# A nanobody against beta-hydroxyacyl-ACP dehydratase, mutation by mutation

The starting design is a 125-residue nanobody set against strands, helices and loops of beta-hydroxyacyl-ACP dehydratase from Hyphomicrobiales.

Target sequence: MRLEYFQMLDGIERLDTAGSICAIASVPAASSVFEGHFPGHPIVPGVLLLETMAQASGYMLLALDGFRRMPFFAKATEVNFRSFVRPGDRLSIEAERVHDGSGYVVTRGTIRRGGARVCDAQMMFRLVAFPSPELERHVRSEGVRLSFLSPAEASDG

Starting nanobody: DVQLVESGGGLVQPGGSLRLSCAASGRTFSSRLMGWFRQAPGKEREFVVAITWGGVRIDAVSLEGRFTISRDNAKNTVYLQINSLRPEDTAVYYCASTRTQLVHFLGNPNFFDYWGQGTLVTVSS

This is the structural model for those sequences.
Amino acid sequence: MRLEYFQMLDGIERLDTAGSICAIASVPAASSVFEGHFPGHPIVPGVLLLETMAQASGYMLLALDGFRRMPFFAKATEVNFRSFVRPGDRLSIEAERVHDGSGYVVTRGTIRRGGARVCDAQMMFRLVAFPSPELERHVRSEGVRLSFLSPAEASDG
Amino acid sequence: DVQLVESGGGLVQPGGSLRLSCAASGRTFSSRLMGWFRQAPGKEREFVVAITWGGVRIDAVSLEGRFTISRDNAKNTVYLQINSLRPEDTAVYYCASTRTQLVHFLGNPNFFDYWGQGTLVTVSS
């Protein structure tokens, strides 16, 4: 995780074609976020845990859609923060598609530490055209970093 | 070009385990998505599991986690571990490869450009 850059996922372990994903992340030992939250008592802000589940959901939806449309995070409901997350924690992030509507998708996200739930939420995403070619390239480069997309075939041969 | 050769099929008892191997030849193995399909008698070929060049596993949800894919890029080999075997797992298992960047195509065998000859798995009652 790079908290100050909102890069919340370190890798994807599994995706299934019916609409679930398992991602992983390690909380860094140091971050400028921890200098303010809280001095001497570093705790990951709950809003960043929600963002983490939203990114897992977003990349799941991108992968299942062929990176054709961008999922915009539009709503969160039933958000539960159950325990503190601290530097050095190793997190498992699970998300699943629970409803596929007209132009939107609802997901359920869960973060675990050592099998125990630390937070969970329901989230809604609107599926829209990419706002710009620059944003599409950035999102696809993250898809390559997370191994959803392979390098361009033309350069391989 | 890529050549794919499956091995490790055979007769097993229900509840048993089996490990299939797919040996690949060709210079682009490490840059390709590798997958397993199966075809039971009288049924269409169906997607089982895949692994991306970066090691992300993609599963068909109906298999309940009993099927685990792995890859060894140094040996140009893909493995399929099948656990808790059931009679309905009886099929010819095919190794396949593709350059596609898009996960949503994996259910369609037409997006795979190289195929093995298959290896038969029989689960006897």

Numbering runs sequentially along each chain, without an antibody scheme. The binder's CDR2 pairs with a target strand and the loop after it: Arg57 and Asp59 make backbone hydrogen bonds to target Glu13, Leu15 and Thr17. Nearby, binder Trp53 rests on the target loop around Leu149. In CDR3, Gln101 touches that same leucine, while residues 102 to 104 cover target Ala63 to Gly66.

All structures and binding effects here are model predictions, and experiments might disagree. Each trial is compared with the reference, the best design so far.

## Trial 1: V56I and Q101G

The V56I and Q101G changes are predicted to help binding. Ile56 keeps valine's contacts with target Ile12 and Ser147, and its extra carbon extends them to Arg14 and Phe148. Gly101 trades packing on target Leu149 for a backbone hydrogen bond to Glu153, and binder Leu102 takes over that packing. These gains apparently outweigh hydrogen bonds lost by binder Thr52 and Trp53. Both mutations carry forward.

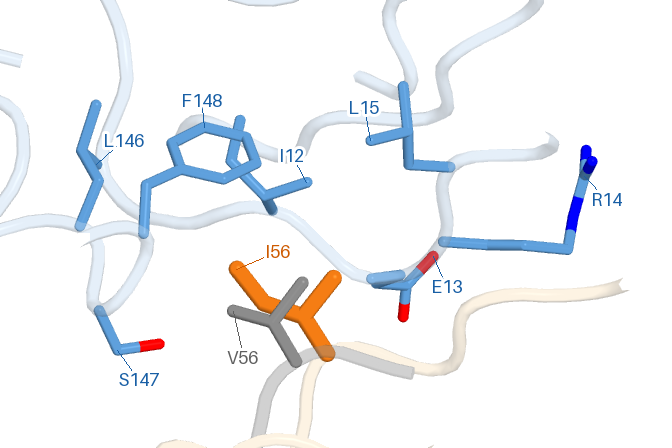
V56I beside target Ile12, Arg14 and Phe148, with the old side chain gray, the new one orange and target residues blue. Here and below, any dashes link polar atoms that lie close in one sampled model; the discussion ignores those that don't recur across predictions.

## Trial 2: L102W and H104S

After L102W and H104S, the modelled interface is plausibly much less stable. Leu102 touches target Gly66, Leu149 and Glu153, whereas tryptophan, perhaps too bulky, keeps only Gly66. Ser104 moves histidine's hydrogen bond from target Gly66 to Leu64, and binder Arg57 and Thr100 lose bonds. The reference stands.

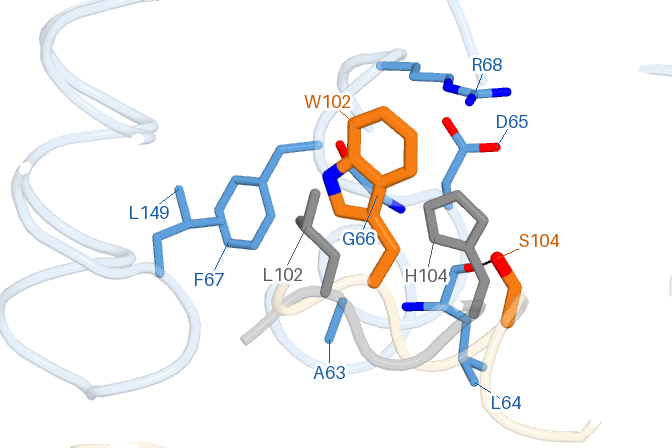
L102W and H104S near target Leu64, Gly66 and Leu149.

## Trial 3: T100L and L102S

With T100L and L102S, predicted binding suffers. Leu100 lacks the hydroxyl that threonine offers target Glu153 and bonds through its backbone instead, while binder Gly101 loses its bond there. Small, polar Ser102 leaves target Leu149 for Leu64 and Asp65, probably sacrificing hydrophobic burial. Neither is kept.

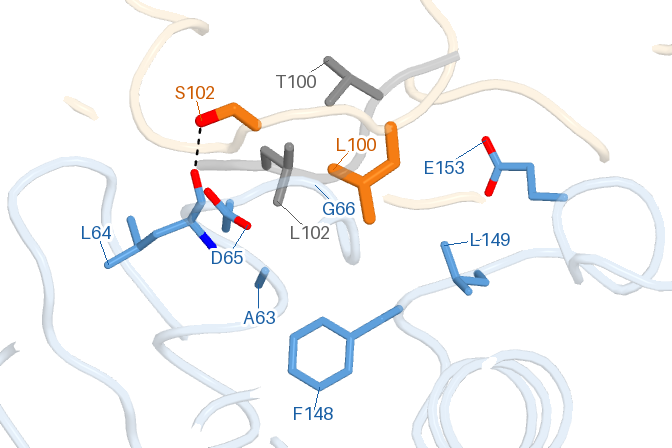
T100L and L102S near target Leu64, Leu149 and Glu153, with the old binder laid onto the new pose.

## Trial 4: G54R and I58Y

For G54R and I58Y, computed binding worsens sharply. In the reference, Gly54 only grazes target Ser147, and Ile58 brushes target Leu15 and Thr17. The mutant cannot be placed reliably, so contacts offer no explanation. The reference stays.

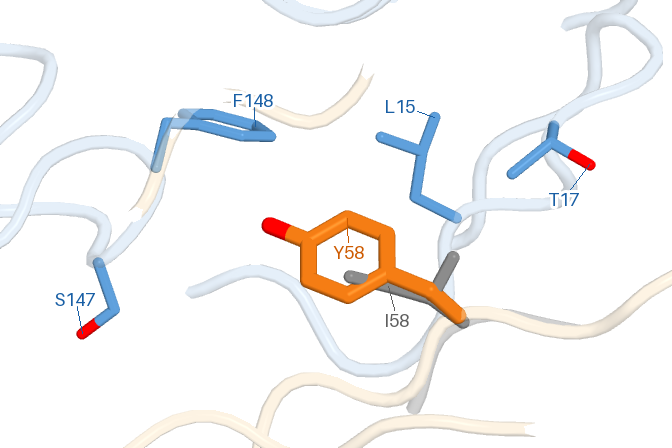
I58Y with target Leu15, Thr17 and Phe148.

## Trial 5: I56L and L102N

The I56L and L102N changes are expected to hurt binding. Leu56 meets the same target residues as isoleucine, but Asn102 loses target Leu149 and only skims Gly66 and Glu153. The polar amide therefore seems the likelier cause. Both are dropped.

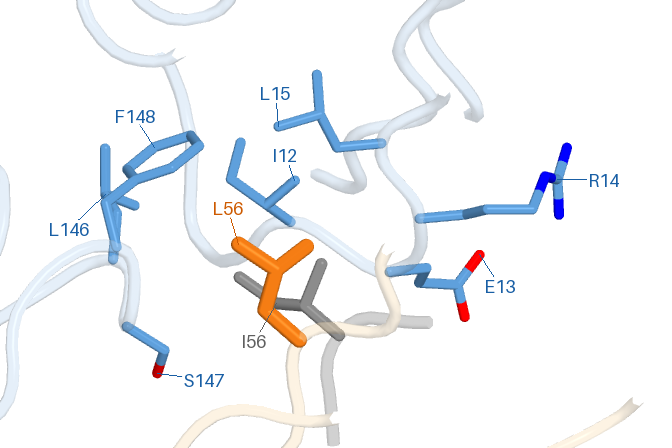
I56L among target Ile12, Arg14, Ser147 and Phe148.

## Trial 6: G101V and V103E

After G101V and V103E, the predicted interface is plausibly less stable. Val101 touches target Leu149 but loses glycine's bond to Glu153, and binder Leu102 comes off that leucine. Glu103 exchanges hydrophobic contact with target Leu15 and Ala63 for contact with Gly66 and a salt bridge to Arg140, apparently too little compensation. Neither is kept.

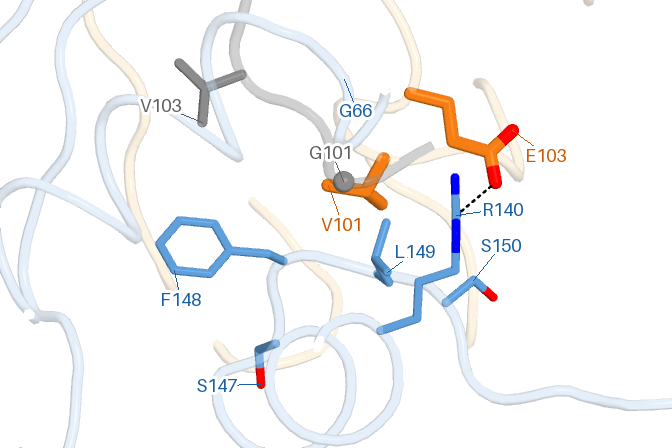
G101V and V103E near target Gly66, Arg140 and Leu149, with the old binder superimposed on the new pose.

## Trial 7: I56L and G101L

With I56L and G101L, predicted binding suffers greatly. No dependable pose emerges to show what becomes of Ile56's packing or Gly101's bond to target Glu153. Since Leu56 keeps its contacts in trial 5, suspicion falls on the added bulk at 101. The reference stands.

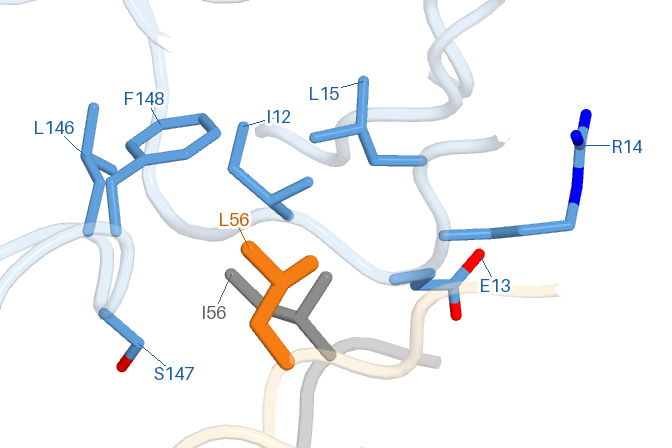
I56L with target Ile12, Arg14 and Phe148.

## Trial 8: G54R and F105K

For G54R and F105K, computed binding improves. Arg54 reaches where glycine cannot, lying against target Ser147 and hydrogen bonding to the backbone of target Arg145. Neither Phe105 nor Lys105 holds a steady contact, but binder Leu102 gains a backbone bond with target Phe148, which binder Val103 now touches. Either mutation could contribute, and both carry forward. In hindsight, I58Y looks the likelier problem in trial 4.

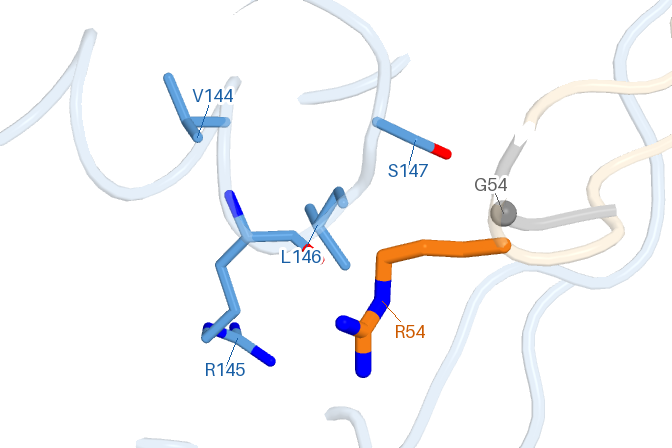
G54R beside target Arg145 and Ser147.

## Trial 9: R57S and G101P

The R57S and G101P changes are predicted to hurt binding badly. Ser57 preserves the strand pairing. Pro101, which has no backbone NH to donate, touches target Ser150 and loses the bond to Glu153. Binder Leu102 also loses its bond with target Phe148, suggesting that the rigid ring distorts CDR3. Both are dropped.

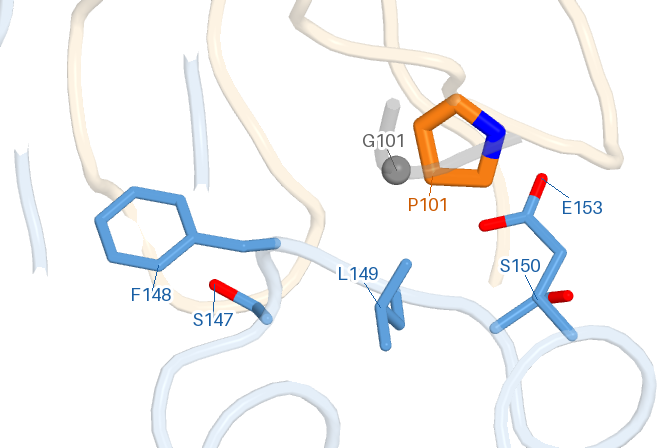
G101P near target Phe148, Ser150 and Glu153.

## Trial 10: T52A and L102N

After T52A and L102N, the modelled interface is plausibly far less stable. Ala52 has no hydroxyl to bond with target Ser147. Asn102 again gives up leucine's packing, and now its backbone bond with target Phe148 as well. Either loss may matter, and the reference stays.

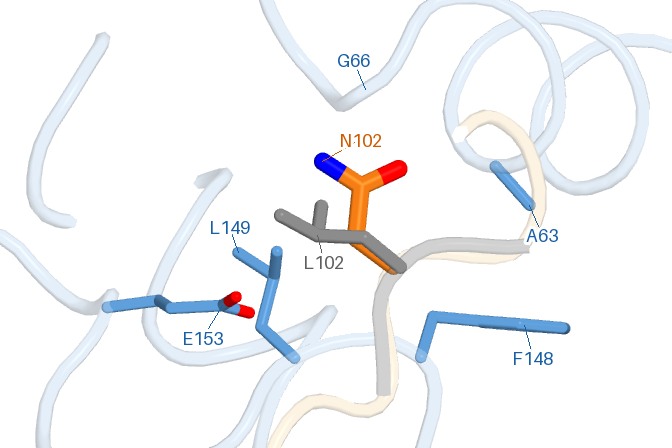
L102N among target Gly66, Phe148, Leu149 and Glu153.

## Trial 11: R57Q and H104Q

With R57Q and H104Q, predicted binding improves. Arg57 holds a positive charge close to target Arg14. Neutral Gln57 rests against that arginine and keeps the strand pairing, probably relieving repulsion. Gln104 swaps histidine's hydrogen bond to target Arg68 for contact with Asp65, and binder Asp59 gains contacts with target Asp16 and Thr17. The credit cannot be divided, and both mutations join the reference.

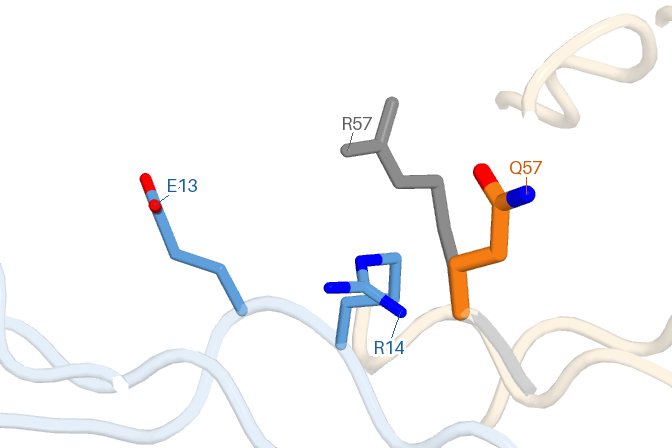
R57Q beside target Glu13 and Arg14.

## Trial 12: D59G and T100L

For D59G and T100L, computed binding worsens greatly. Gly59 retains the strand pairing but loses aspartate's salt bridge to target Arg14 and its contact with Asp16. Leu100 touches target Glu153 without threonine's hydrogen bond. Both charged target side chains thus lose polar partners, a likely cost. Neither mutation is kept.

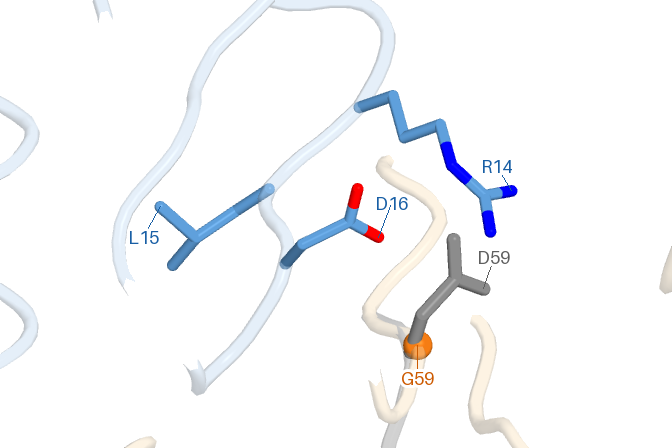
D59G alongside target Arg14, Leu15 and Asp16.

## Trial 13: Q57R and T100L

The Q57R and T100L changes are expected to hurt binding severely. Arg57 brings back the positive charge and loses glutamine's packing against target Arg14. Leu100 loses the bond to target Glu153 and merely brushes Ser150. Both may contribute, and the reference stands.

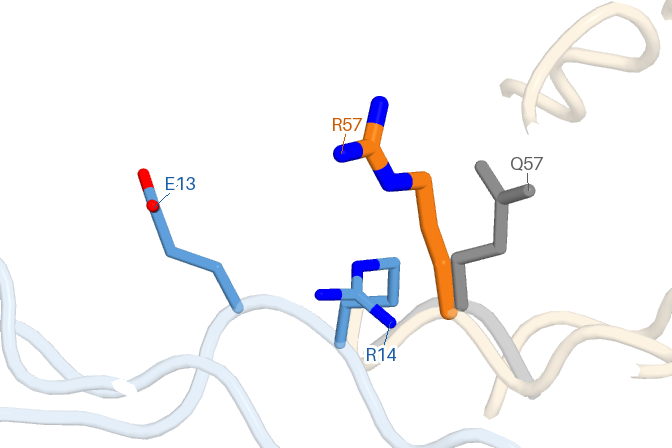
Q57R beside target Glu13 and Arg14.

## Trial 14: W53F and T100L

After W53F and T100L, the predicted interface is plausibly much less stable. The smaller ring of Phe53 keeps target Ser147 and gains Pro151, but no longer covers Leu149 and Ser150. Leu100 again makes no hydrogen bond to target Glu153, so the cost of the ring change alone is unknown. Both are dropped.

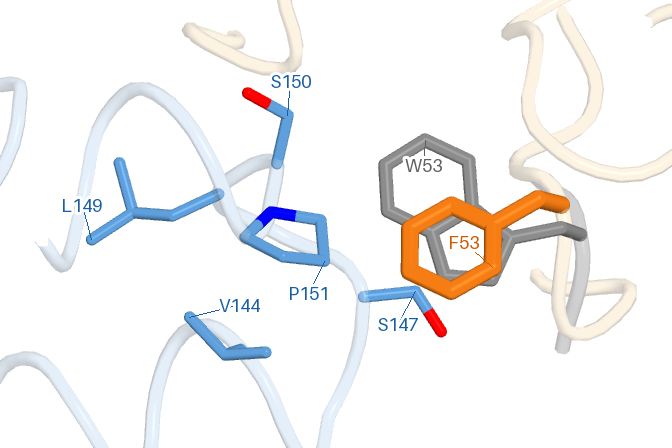
W53F against target Ser147, Leu149, Ser150 and Pro151.

## Trial 15: T52S and T100L

With T52S and T100L, predicted binding suffers heavily. Ser52 preserves the hydrogen bond to target Ser147, while Leu100 replaces the bond to target Glu153 with simple packing. No other contact changes, making this the clearest hint that the carboxylate needs Thr100's hydroxyl. The reference stays.

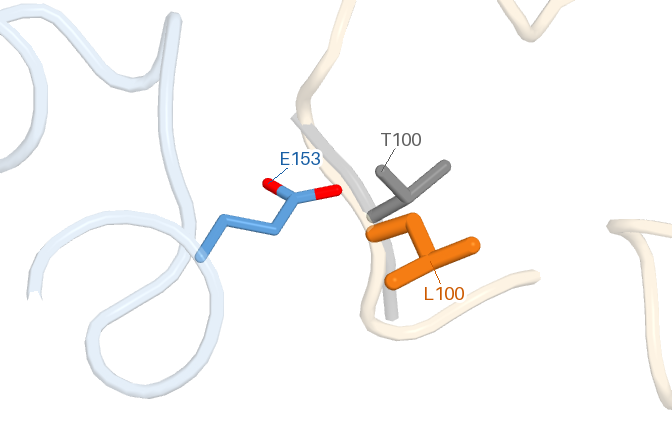
T100L beside target Glu153.

## Trial 16: T52Q and L102R

For T52Q and L102R, computed binding worsens sharply. Gln52 bonds to the backbone of target Ser147 and touches Phe148. Arg102 keeps most of leucine's contacts and adds a salt bridge to target Glu153, but also approaches target Arg140. Repulsion or the cost of burying polar groups may outweigh the gains, though the contacts do not settle it. Neither is kept.

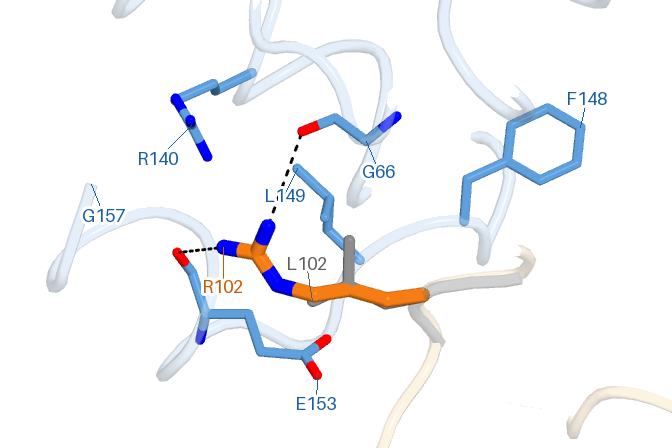
L102R among target Gly66, Arg140, Leu149 and Glu153.

## Trial 17: T52I and D59L

The T52I and D59L changes are predicted to hurt binding greatly. These hydrocarbon side chains can supply neither Thr52's hydrogen bond to target Ser147 nor Asp59's salt bridge to target Arg14. Without a trustworthy pose, that explanation rests on chemistry alone. The reference stands.

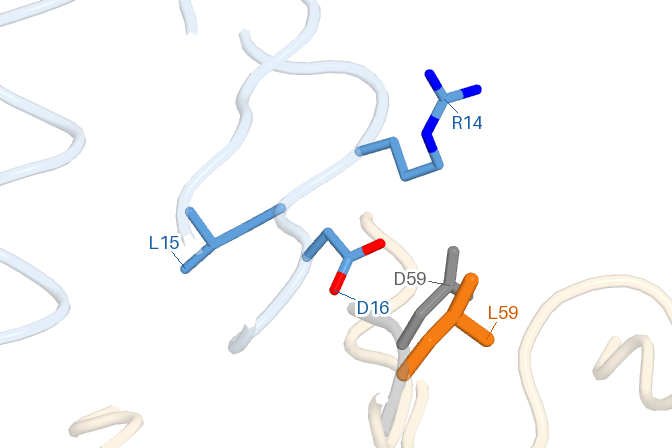
D59L with target Arg14, Leu15 and Asp16.

## Trial 18: I56F and G101F

After I56F and G101F, the modelled interface is plausibly far less stable. Phe56 adds contacts with target Leu15 and Ser147, and Phe101 lies on target Phe148 and Leu149. However, glycine's bond to target Glu153 disappears, and binder Trp53 and Asp59 lose some packing, perhaps displaced by the rings. Both are dropped.

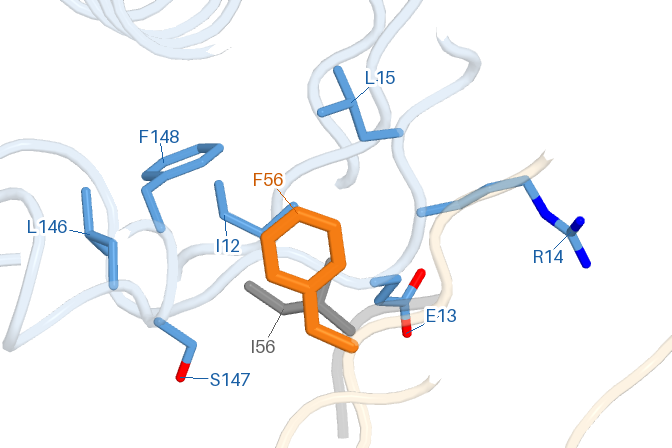
I56F among target Ile12, Leu15, Ser147 and Phe148.

## The resulting design

The best design comes from trial 11 and carries G54R, V56I, R57Q, Q101G, H104Q and F105K. It is predicted to bind far better than the start.

Final nanobody: DVQLVESGGGLVQPGGSLRLSCAASGRTFSSRLMGWFRQAPGKEREFVVAITWRGIQIDAVSLEGRFTISRDNAKNTVYLQINSLRPEDTAVYYCASTRTGLVQKLGNPNFFDYWGQGTLVTVSS

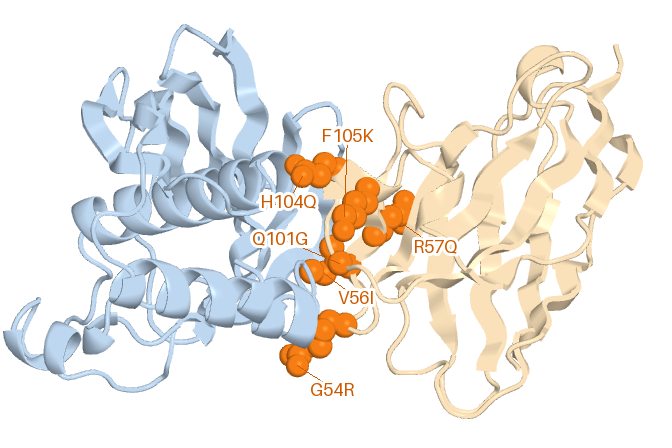
The whole final complex, with the target pale blue, the binder pale orange and side chains that differ from the start as orange spheres.

## What this target wants

Because mutations come in pairs, preferences at single positions are inferences. In CDR2, the predictions favor backbone pairing through binder positions 57 and 59, with neutral Gln57 and acidic Asp59 beside target Arg14. They also favor a medium-sized hydrophobic Ile56, a small hydroxyl side chain at 52 for target Ser147, and binder Trp53 and Arg54 against the same target loop.

In CDR3, they favor Thr100 and Gly101 hydrogen bonding to target Glu153, followed by aliphatic Leu102 and Val103 against target Leu149 and Leu15. The case for binder Gln104 and Lys105 is less clear.

The predictions argue against bulk or proline at 101, leucine at 100, polar or oversized residues at 102, and probably tyrosine at 58, glutamate at 103 or loss of the acid at 59. Extra packing or a new salt bridge is not enough when it disturbs the interactions already in place.